Biochemist: How does the starting design sit on its target, human Neuralized-like protein 4 (NEURL4)?

Target: TLEFLENHGKNILLSNGNRTATRVASYNQGIVVINQPLVPQLLVQVRIDFLNRQWTSSLVLGVITCAPERLNFPASACALKRAAWLLRGRGVFHNGLKICEKFGPNLDTCPEGTILGLRLDSSGGLHLHVNGVDQGVAVPDVPQPCHALVDLYGQCEQVTIVNP

Starting minibinder: DEKERKIEEIIYRAFDLSQEGELEEALELIVEAIRLAVENKDEELLVWAIYIIANIAWYLGDPELLEKVLELAEEAYERTKGPDIKWLIEYLEKAKEE

Modelled complex:
């Protein structure tokens, strides 16, 4: 069963059998990681439960390609200095290098109730799904194994893992 | 350590500035972060800083800077043989041809 790992950002409280993550303080320290690596048959989906629109930026979604159980998380996903492939706003980033200017919808404008999904295809391509609709390949060849990551940043205060 | 955290903070600030469009200020900060990472012999921070300056150089549209970034990356690769710096070199070489 998919759950968020117990190793997470300092401002996260896990609940609902570790399937719900809530950022309970500040605007950052909100990184969570899914407990199983992505495989081609696995679609990892989270629903945005709560947003605080006082902040300008919202959640970051992506994958890490290093072992997550002992990783020391920075305050924000965009400060991950290695082994990270991230979707932020409309951009796709690898370790802070923007490799795509516009991909999919703007994550900063996704409303409460949006279901965001990540999966690998058979070629190692990372796909974003939005409310069940495949947005295409965000990253063409992600090293494996990799784990899905959500940073409950800024606007985003709670997400829940949901089954397809 | 304190020096490592300071360098990390400078790199992240440069990244932030670059995303806000303050490319000249971002460049000044990242060049300082690179100098500090080299002085501190912190290869992991150096590789990260190279990723950030590559992004800045790309948006500045400065081919001479991109060449210097590639040289710096190749030197780091020779010392570490790491997959992240190898990926970046391959990415930059492909982008340069386009």
């Amino acid at each position: 069963t998919l759950e968020f790992l117990e190793n997470h950002g300092k401002n996260i409280l896990l609940s609902n059998g570790n399937r719900t993550a809530t950022r309970v303080a500040s605007y950052n320290q909100g990184i969570v990681v899914i407990n199983q690596p992505l495989v081609p048959q696995l679609l990892v989906q989270v629903r945005i439960d709560f947003l605080n629109r006082q902040w300008t930026s919202s959640l970051v979604l992506g994958v890490i390609t290093c072992a997550p159980e002992r990783l020391n998380f920075p305050a924000s996903a965009c400060a991950l200095k290695r082994a990270a492939w991230l979707l932020r706003g409309r951009g796709v980033f690898h370790n802070g290098l923007k490799i795509c200017e516009k991909f999919g919808p703007n994550l900063d404008t996704c409303p409460e109730g949006t279901i965001l999904g990540l999966r690998l295809d058979s070629s190692g391509g990372l796909h974003l799904h939005v409310n069940g609709v495949d947005q295409g390949v965000a990253v063409p060849d992600v090293p494996q194994p990799c784990h899905a990551l959500v940073d409950l940043y800024g606007q985003c205060e709670q997400v829940t893992i949901v089954n397809p | 350590d304190e020096k490592e955290r300071k360098i990390e903070e400078i790199i992240y600030r440069a990244f932030d500035l670059s995303q806000e469009g303050e490319l000249e200020e971002a460049l000044e900060l990242i060049v300082e972060a690179i100098r500090l990472a080299v002085e501190n012999k912190d290869e992991e921070l150096l590789v990260w800083a190279i990723y950030i300056i590559a992004n800045i150089a790309w948006y500045l549209g400065d081919p001479e800077l991109l060449e210097k970034v590639l040289e710096l990356a190749e030197e780091a690769y020779e010392r570490t043989k790491g997959p992240d710096i190898k990926w970046l070199i391959e990415y930059l070489e492909k982008a340069k041809e386009e």

Structural biologist: The structures are predictions, and every effect on binding is computed from them rather than measured. Binder helix 1 lays Tyr12 and Phe15 against target Cys78 and its neighbours. Helix 3 runs from target Lys81 and Arg82 across to Glu101, with binder Trp48 and Tyr51 beside the loop at target Asn95. Helix 5 adds Trp87 and Tyr91 on the strands around target Leu97.

Biochemist: The first step is Asp16Gln in the binder. What happens?

Structural biologist: Asp16, on helix 1, only grazes target Arg88. The variant comes out far behind the start in the prediction, with no reliable placement on the target. Losing a negative charge near that arginine may be the reason.

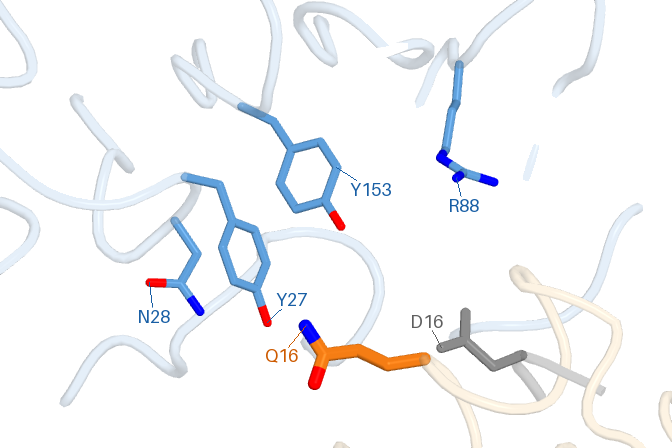
Asp16Gln, with the old side chain gray, the new one orange, and target Tyr27, Asn28, Arg88 and Tyr153 blue. Throughout, dashed lines are the polar contacts of just the one model drawn; the text goes by what most predictions agree on, which may be fewer bonds.

Biochemist: What about Trp48Asp?

Structural biologist: Trp48, on helix 3, rests against target Ala79 and Lys81 and hydrogen-bonds to the Asn95 backbone. Predicted affinity falls sharply, and the binder's position becomes uncertain. A short carboxylate presumably replaces neither the indole's broad surface nor its hydrogen-bond donor.

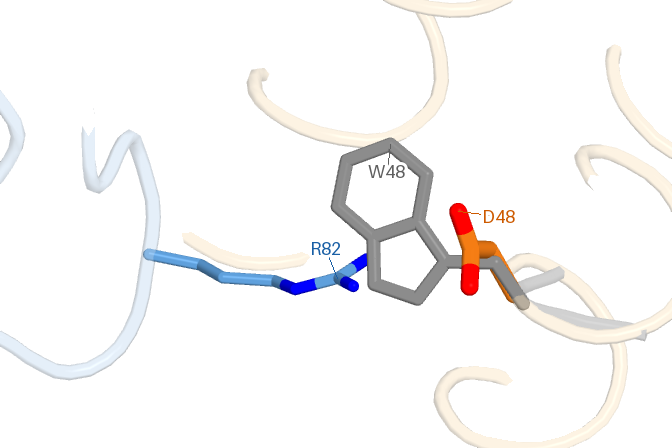
Trp48Asp and target Arg82, with the old binder laid onto the new pose.

Biochemist: And Asp16Glu?

Structural biologist: This starts from the same marginal contact with target Arg88, and it is predicted to bind far better. Glu16 forms a salt bridge with that arginine, probably because the extra methylene brings the charge within reach. Glutamine has similar length without the charge, so both seem to matter. This becomes the current lead.

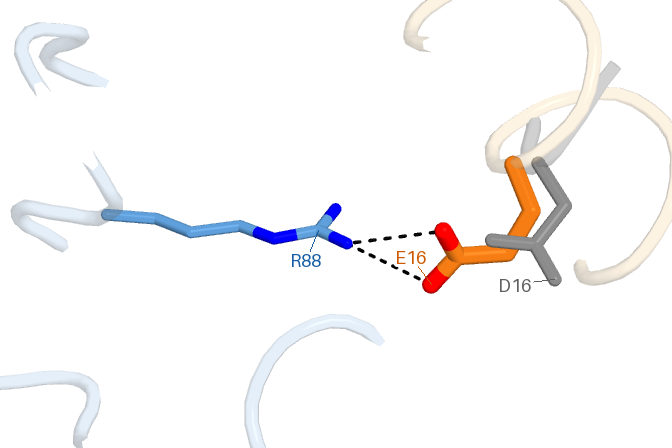
Asp16Glu beside target Arg88.

Biochemist: With Glu16 in place, what does Tyr51His do?

Structural biologist: Tyr51, on helix 3, lies against target His94, Asn95 and Leu97. The replacement underperforms badly in silico. His51 keeps the latter two contacts but loses His94, and binder Trp48 loses its backbone hydrogen bond. Binder Asp84 gains contacts with target Arg82, Ala83 and His94, but these apparently cannot make up for the smaller ring.

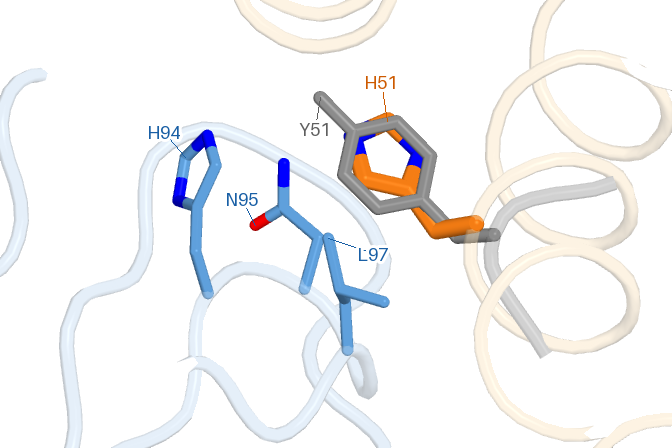
Tyr51His with target His94, Asn95 and Leu97.

Biochemist: How does Trp87Met fare?

Structural biologist: Trp87, on helix 5, nestles against target Trp85, His94 and Leu97. The variant is predicted to bind far worse and finds no convincing docking arrangement. Methionine is hydrophobic too, so this patch may need a broad, rigid ring.

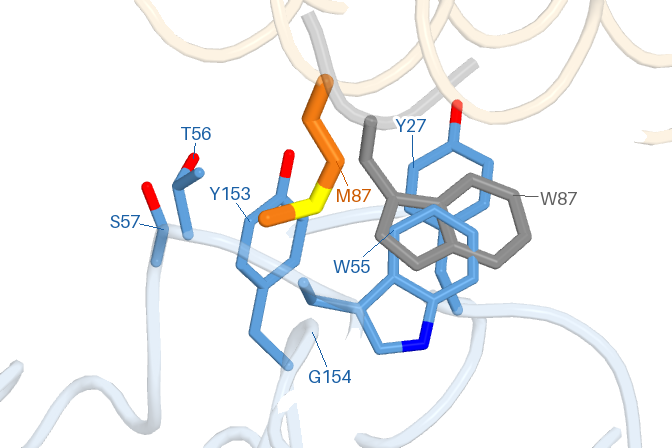
Trp87Met, with the old binder overlaid on the new pose and target residues including Tyr27, Trp55 and Tyr153.

Biochemist: What about Tyr59Trp?

Structural biologist: In the current lead, Tyr59 of helix 3 hydrogen-bonds to target Lys98 and Glu101 and leans on the latter. Predicted affinity is about unchanged, and Tyr59 stays. Tryptophan still touches Glu101 but makes neither hydrogen bond, while the binder's Glu16 salt bridge and Gln19 hydrogen bond also disappear. The contacts don't explain why that costs so little.

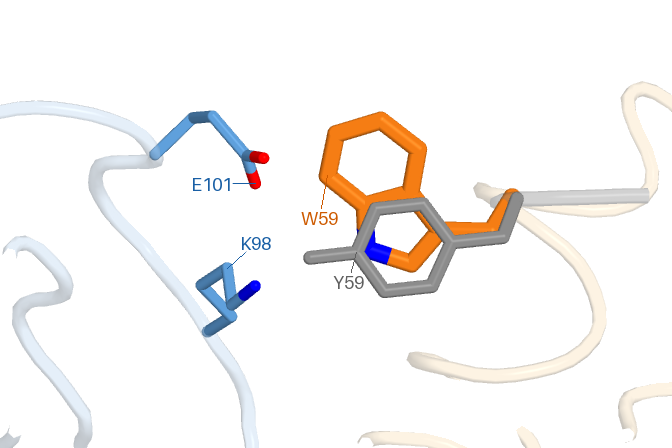
Tyr59Trp with target Lys98 and Glu101.

Biochemist: What happens with Asp84Met?

Structural biologist: Asp84, on helix 5, just brushes target Arg82, Ala83, His94 and Asn95. This step comes out far behind in the prediction, without a dependable pose. A nonpolar side chain is probably a poor match for such polar surroundings.

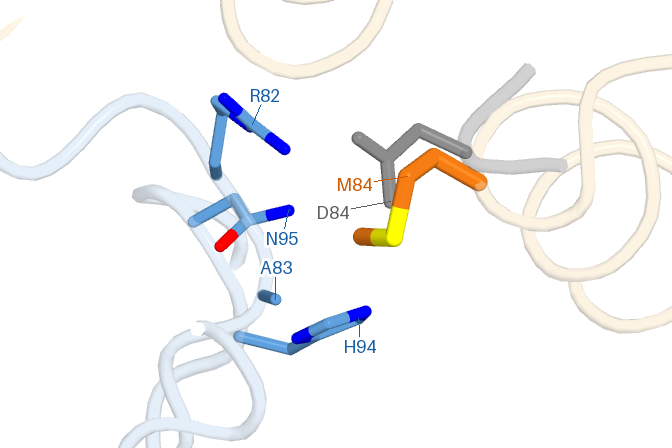
Asp84Met with target Arg82, Ala83, His94 and Asn95.

Biochemist: And Asp84Glu?

Structural biologist: Replacing that same loosely engaged aspartate, it outperforms the current lead in silico. Glu84 lies against target Arg82 and hydrogen-bonds to Asn95 and the Ala83 backbone. Again, a longer acid seems to reach partners that the shorter one only approaches. The current lead now carries Glu16 and Glu84.

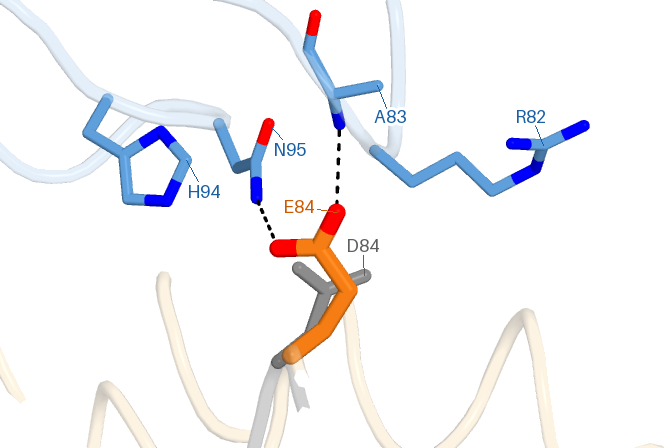
Asp84Glu with target Arg82, Ala83, His94 and Asn95.

Biochemist: What does Glu16Asp do in that background?

Structural biologist: Here Glu16 has no consistent target contact. Predicted affinity falls with the replacement, so glutamate stays. Asp16 actually makes a salt bridge to target Arg88, so the local contacts don't explain the result. Hydrogen bonds lost elsewhere may contribute: binder Trp48 to the target Asn95 backbone, and binder Tyr51 to target His94.

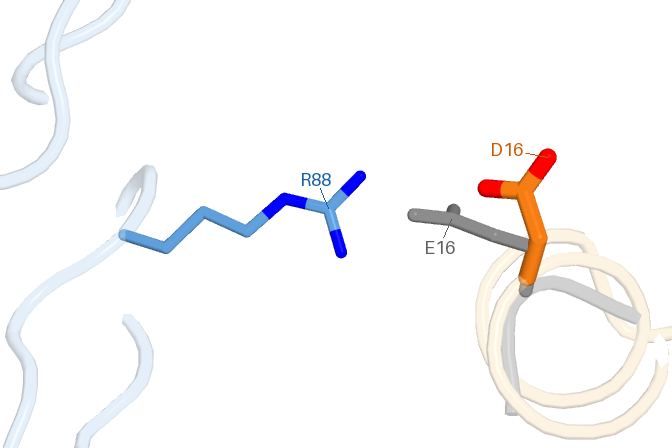
Glu16Asp beside target Arg88.

Biochemist: And Tyr51His, now alongside Glu84?

Structural biologist: Tyr51 touches target His94, Asn95 and Leu97, here with a hydrogen bond to His94. The variant is again predicted to bind far worse, this time with no trustworthy placement. Both backgrounds suggest that the site prefers tyrosine's longer reach.

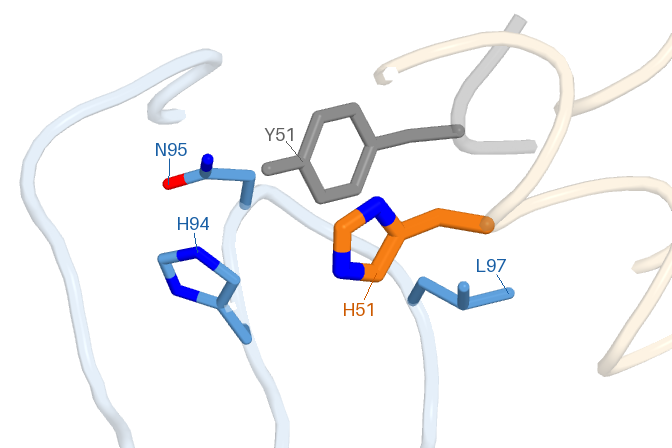
Tyr51His in the Glu84 background, with target His94, Asn95 and Leu97.

Biochemist: How about Glu84Gly?

Structural biologist: Glu84 has its contacts with target Arg82, Ala83 and Asn95. Predicted affinity falls steeply, and no clear binding mode emerges. Glycine has no side chain to make those contacts and may also loosen helix 5.

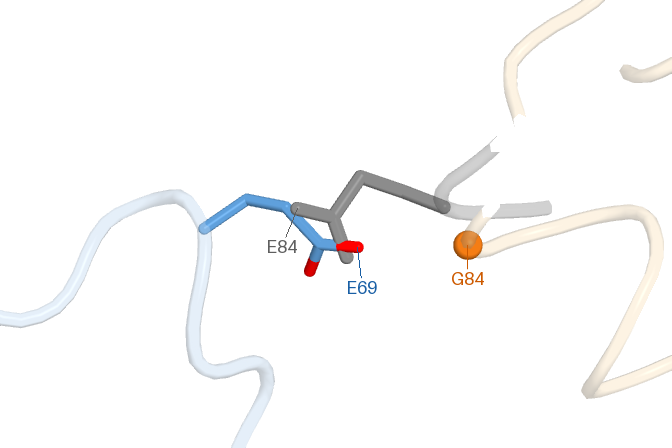
Glu84Gly and target Glu69, with the old binder superimposed on the new pose.

Biochemist: What does Glu8Leu do?

Structural biologist: Glu8, on helix 1, forms a salt bridge with target Lys81. The replacement underperforms by a wide margin in silico, leaving the docking uncertain. Leucine suits a helix but cannot pair with lysine's charge, which is the likely problem.

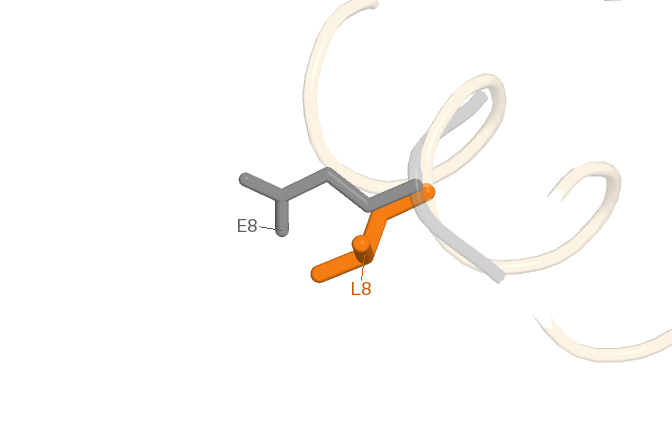
Glu8Leu, with the old binder laid onto the new pose and no target residue near enough to draw.

Biochemist: What about Gln19Tyr/Trp58Gln?

Structural biologist: Gln19, on helix 1, touches target Phe93 and hydrogen-bonds to Lys98, while Trp58, on helix 3, has no persistent target partner. The pair comes out ahead in the prediction and joins the current lead. Tyr19 rests on target Arg88 and Phe93, and Gln58 hydrogen-bonds to the Lys98 backbone.

Elsewhere, binder Tyr12 gains a hydrogen bond to target Ser76, and binder Asn55 gains one to the target Gly96 backbone. Binder Tyr59 leaves target Glu101 and settles against Lys98. Added aromatic packing and backbone bonding could both help, but neither replacement can be credited alone.

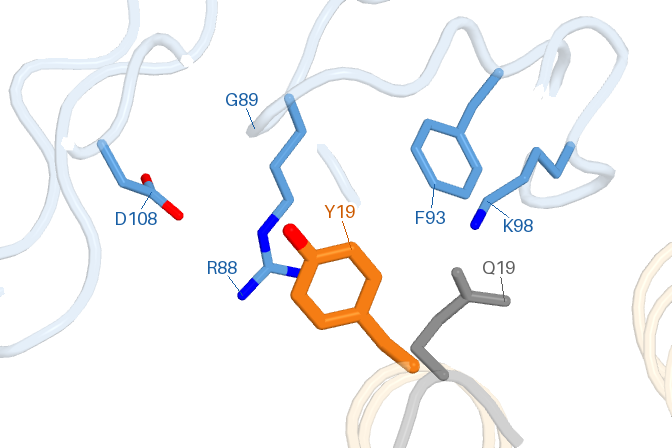
Gln19Tyr with target Arg88, Gly89, Phe93, Lys98 and Asp108.

Biochemist: And Glu16Ser/Gln58Trp?

Structural biologist: In the current lead, Glu16 pairs with target Arg88 and Gln58 bonds to the target Lys98 backbone. This variant is predicted to bind far worse and cannot be placed with confidence. Losing the charge, the amide or both could be responsible, since this step doesn't separate them.

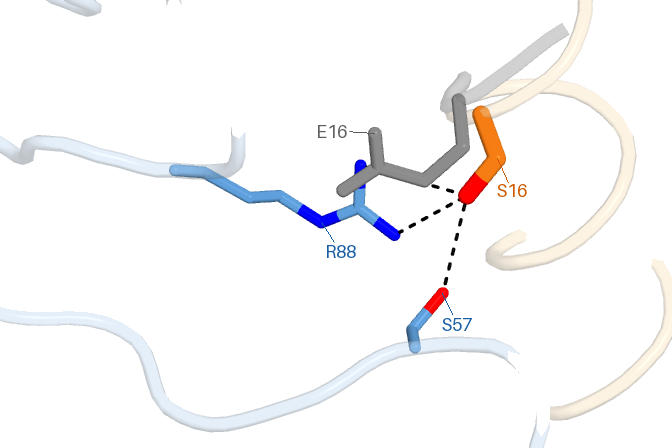
Glu16Ser with target Ser57 and Arg88, the old binder overlaid on the new pose.

Biochemist: Which design ranks highest overall?

Structural biologist: The one carrying Asp16Glu/Gln19Tyr/Trp58Gln/Asp84Glu. It is predicted to bind far better than the start, with a confidently modelled interface.

Its sequence: DEKERKIEEIIYRAFELSYEGELEEALELIVEAIRLAVENKDEELLVWAIYIIANIAQYLGDPELLEKVLELAEEAYERTKGPEIKWLIEYLEKAKEE

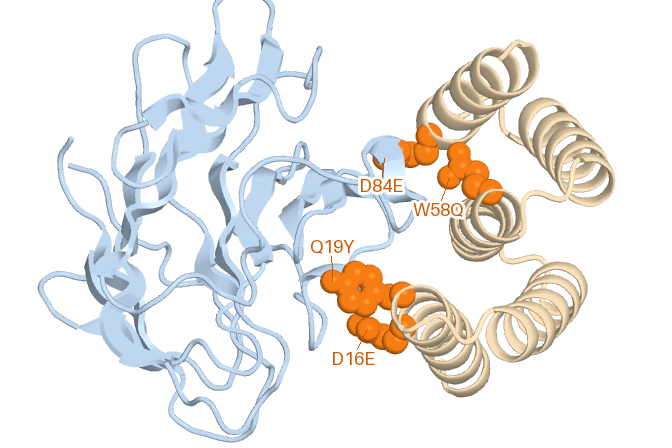
The final complex, with the target pale blue, the binder pale orange and side chains that differ from the start as orange spheres.

Biochemist: So what does this target want from a binder?

Structural biologist: The predictions favor an aromatic centre flanked by long acidic side chains. Binder Trp48, Tyr51 and Trp87 cover the target around Ala79, His94 and Leu97. Glutamates at binder positions 8, 16 and 84 face target Lys81, Arg88 and the Arg82 loop, respectively. Tyr19 and Gln58 are favored as a pair, and position 59 accepts tyrosine or tryptophan. Binder Tyr12, Phe15, Glu44, Asn55 and Tyr91 also make contacts, though no replacement tests them.

The predictions argue against shrinking the central aromatics, neutralizing the acids at 8, 16 or 84, or shortening the latter two to aspartate.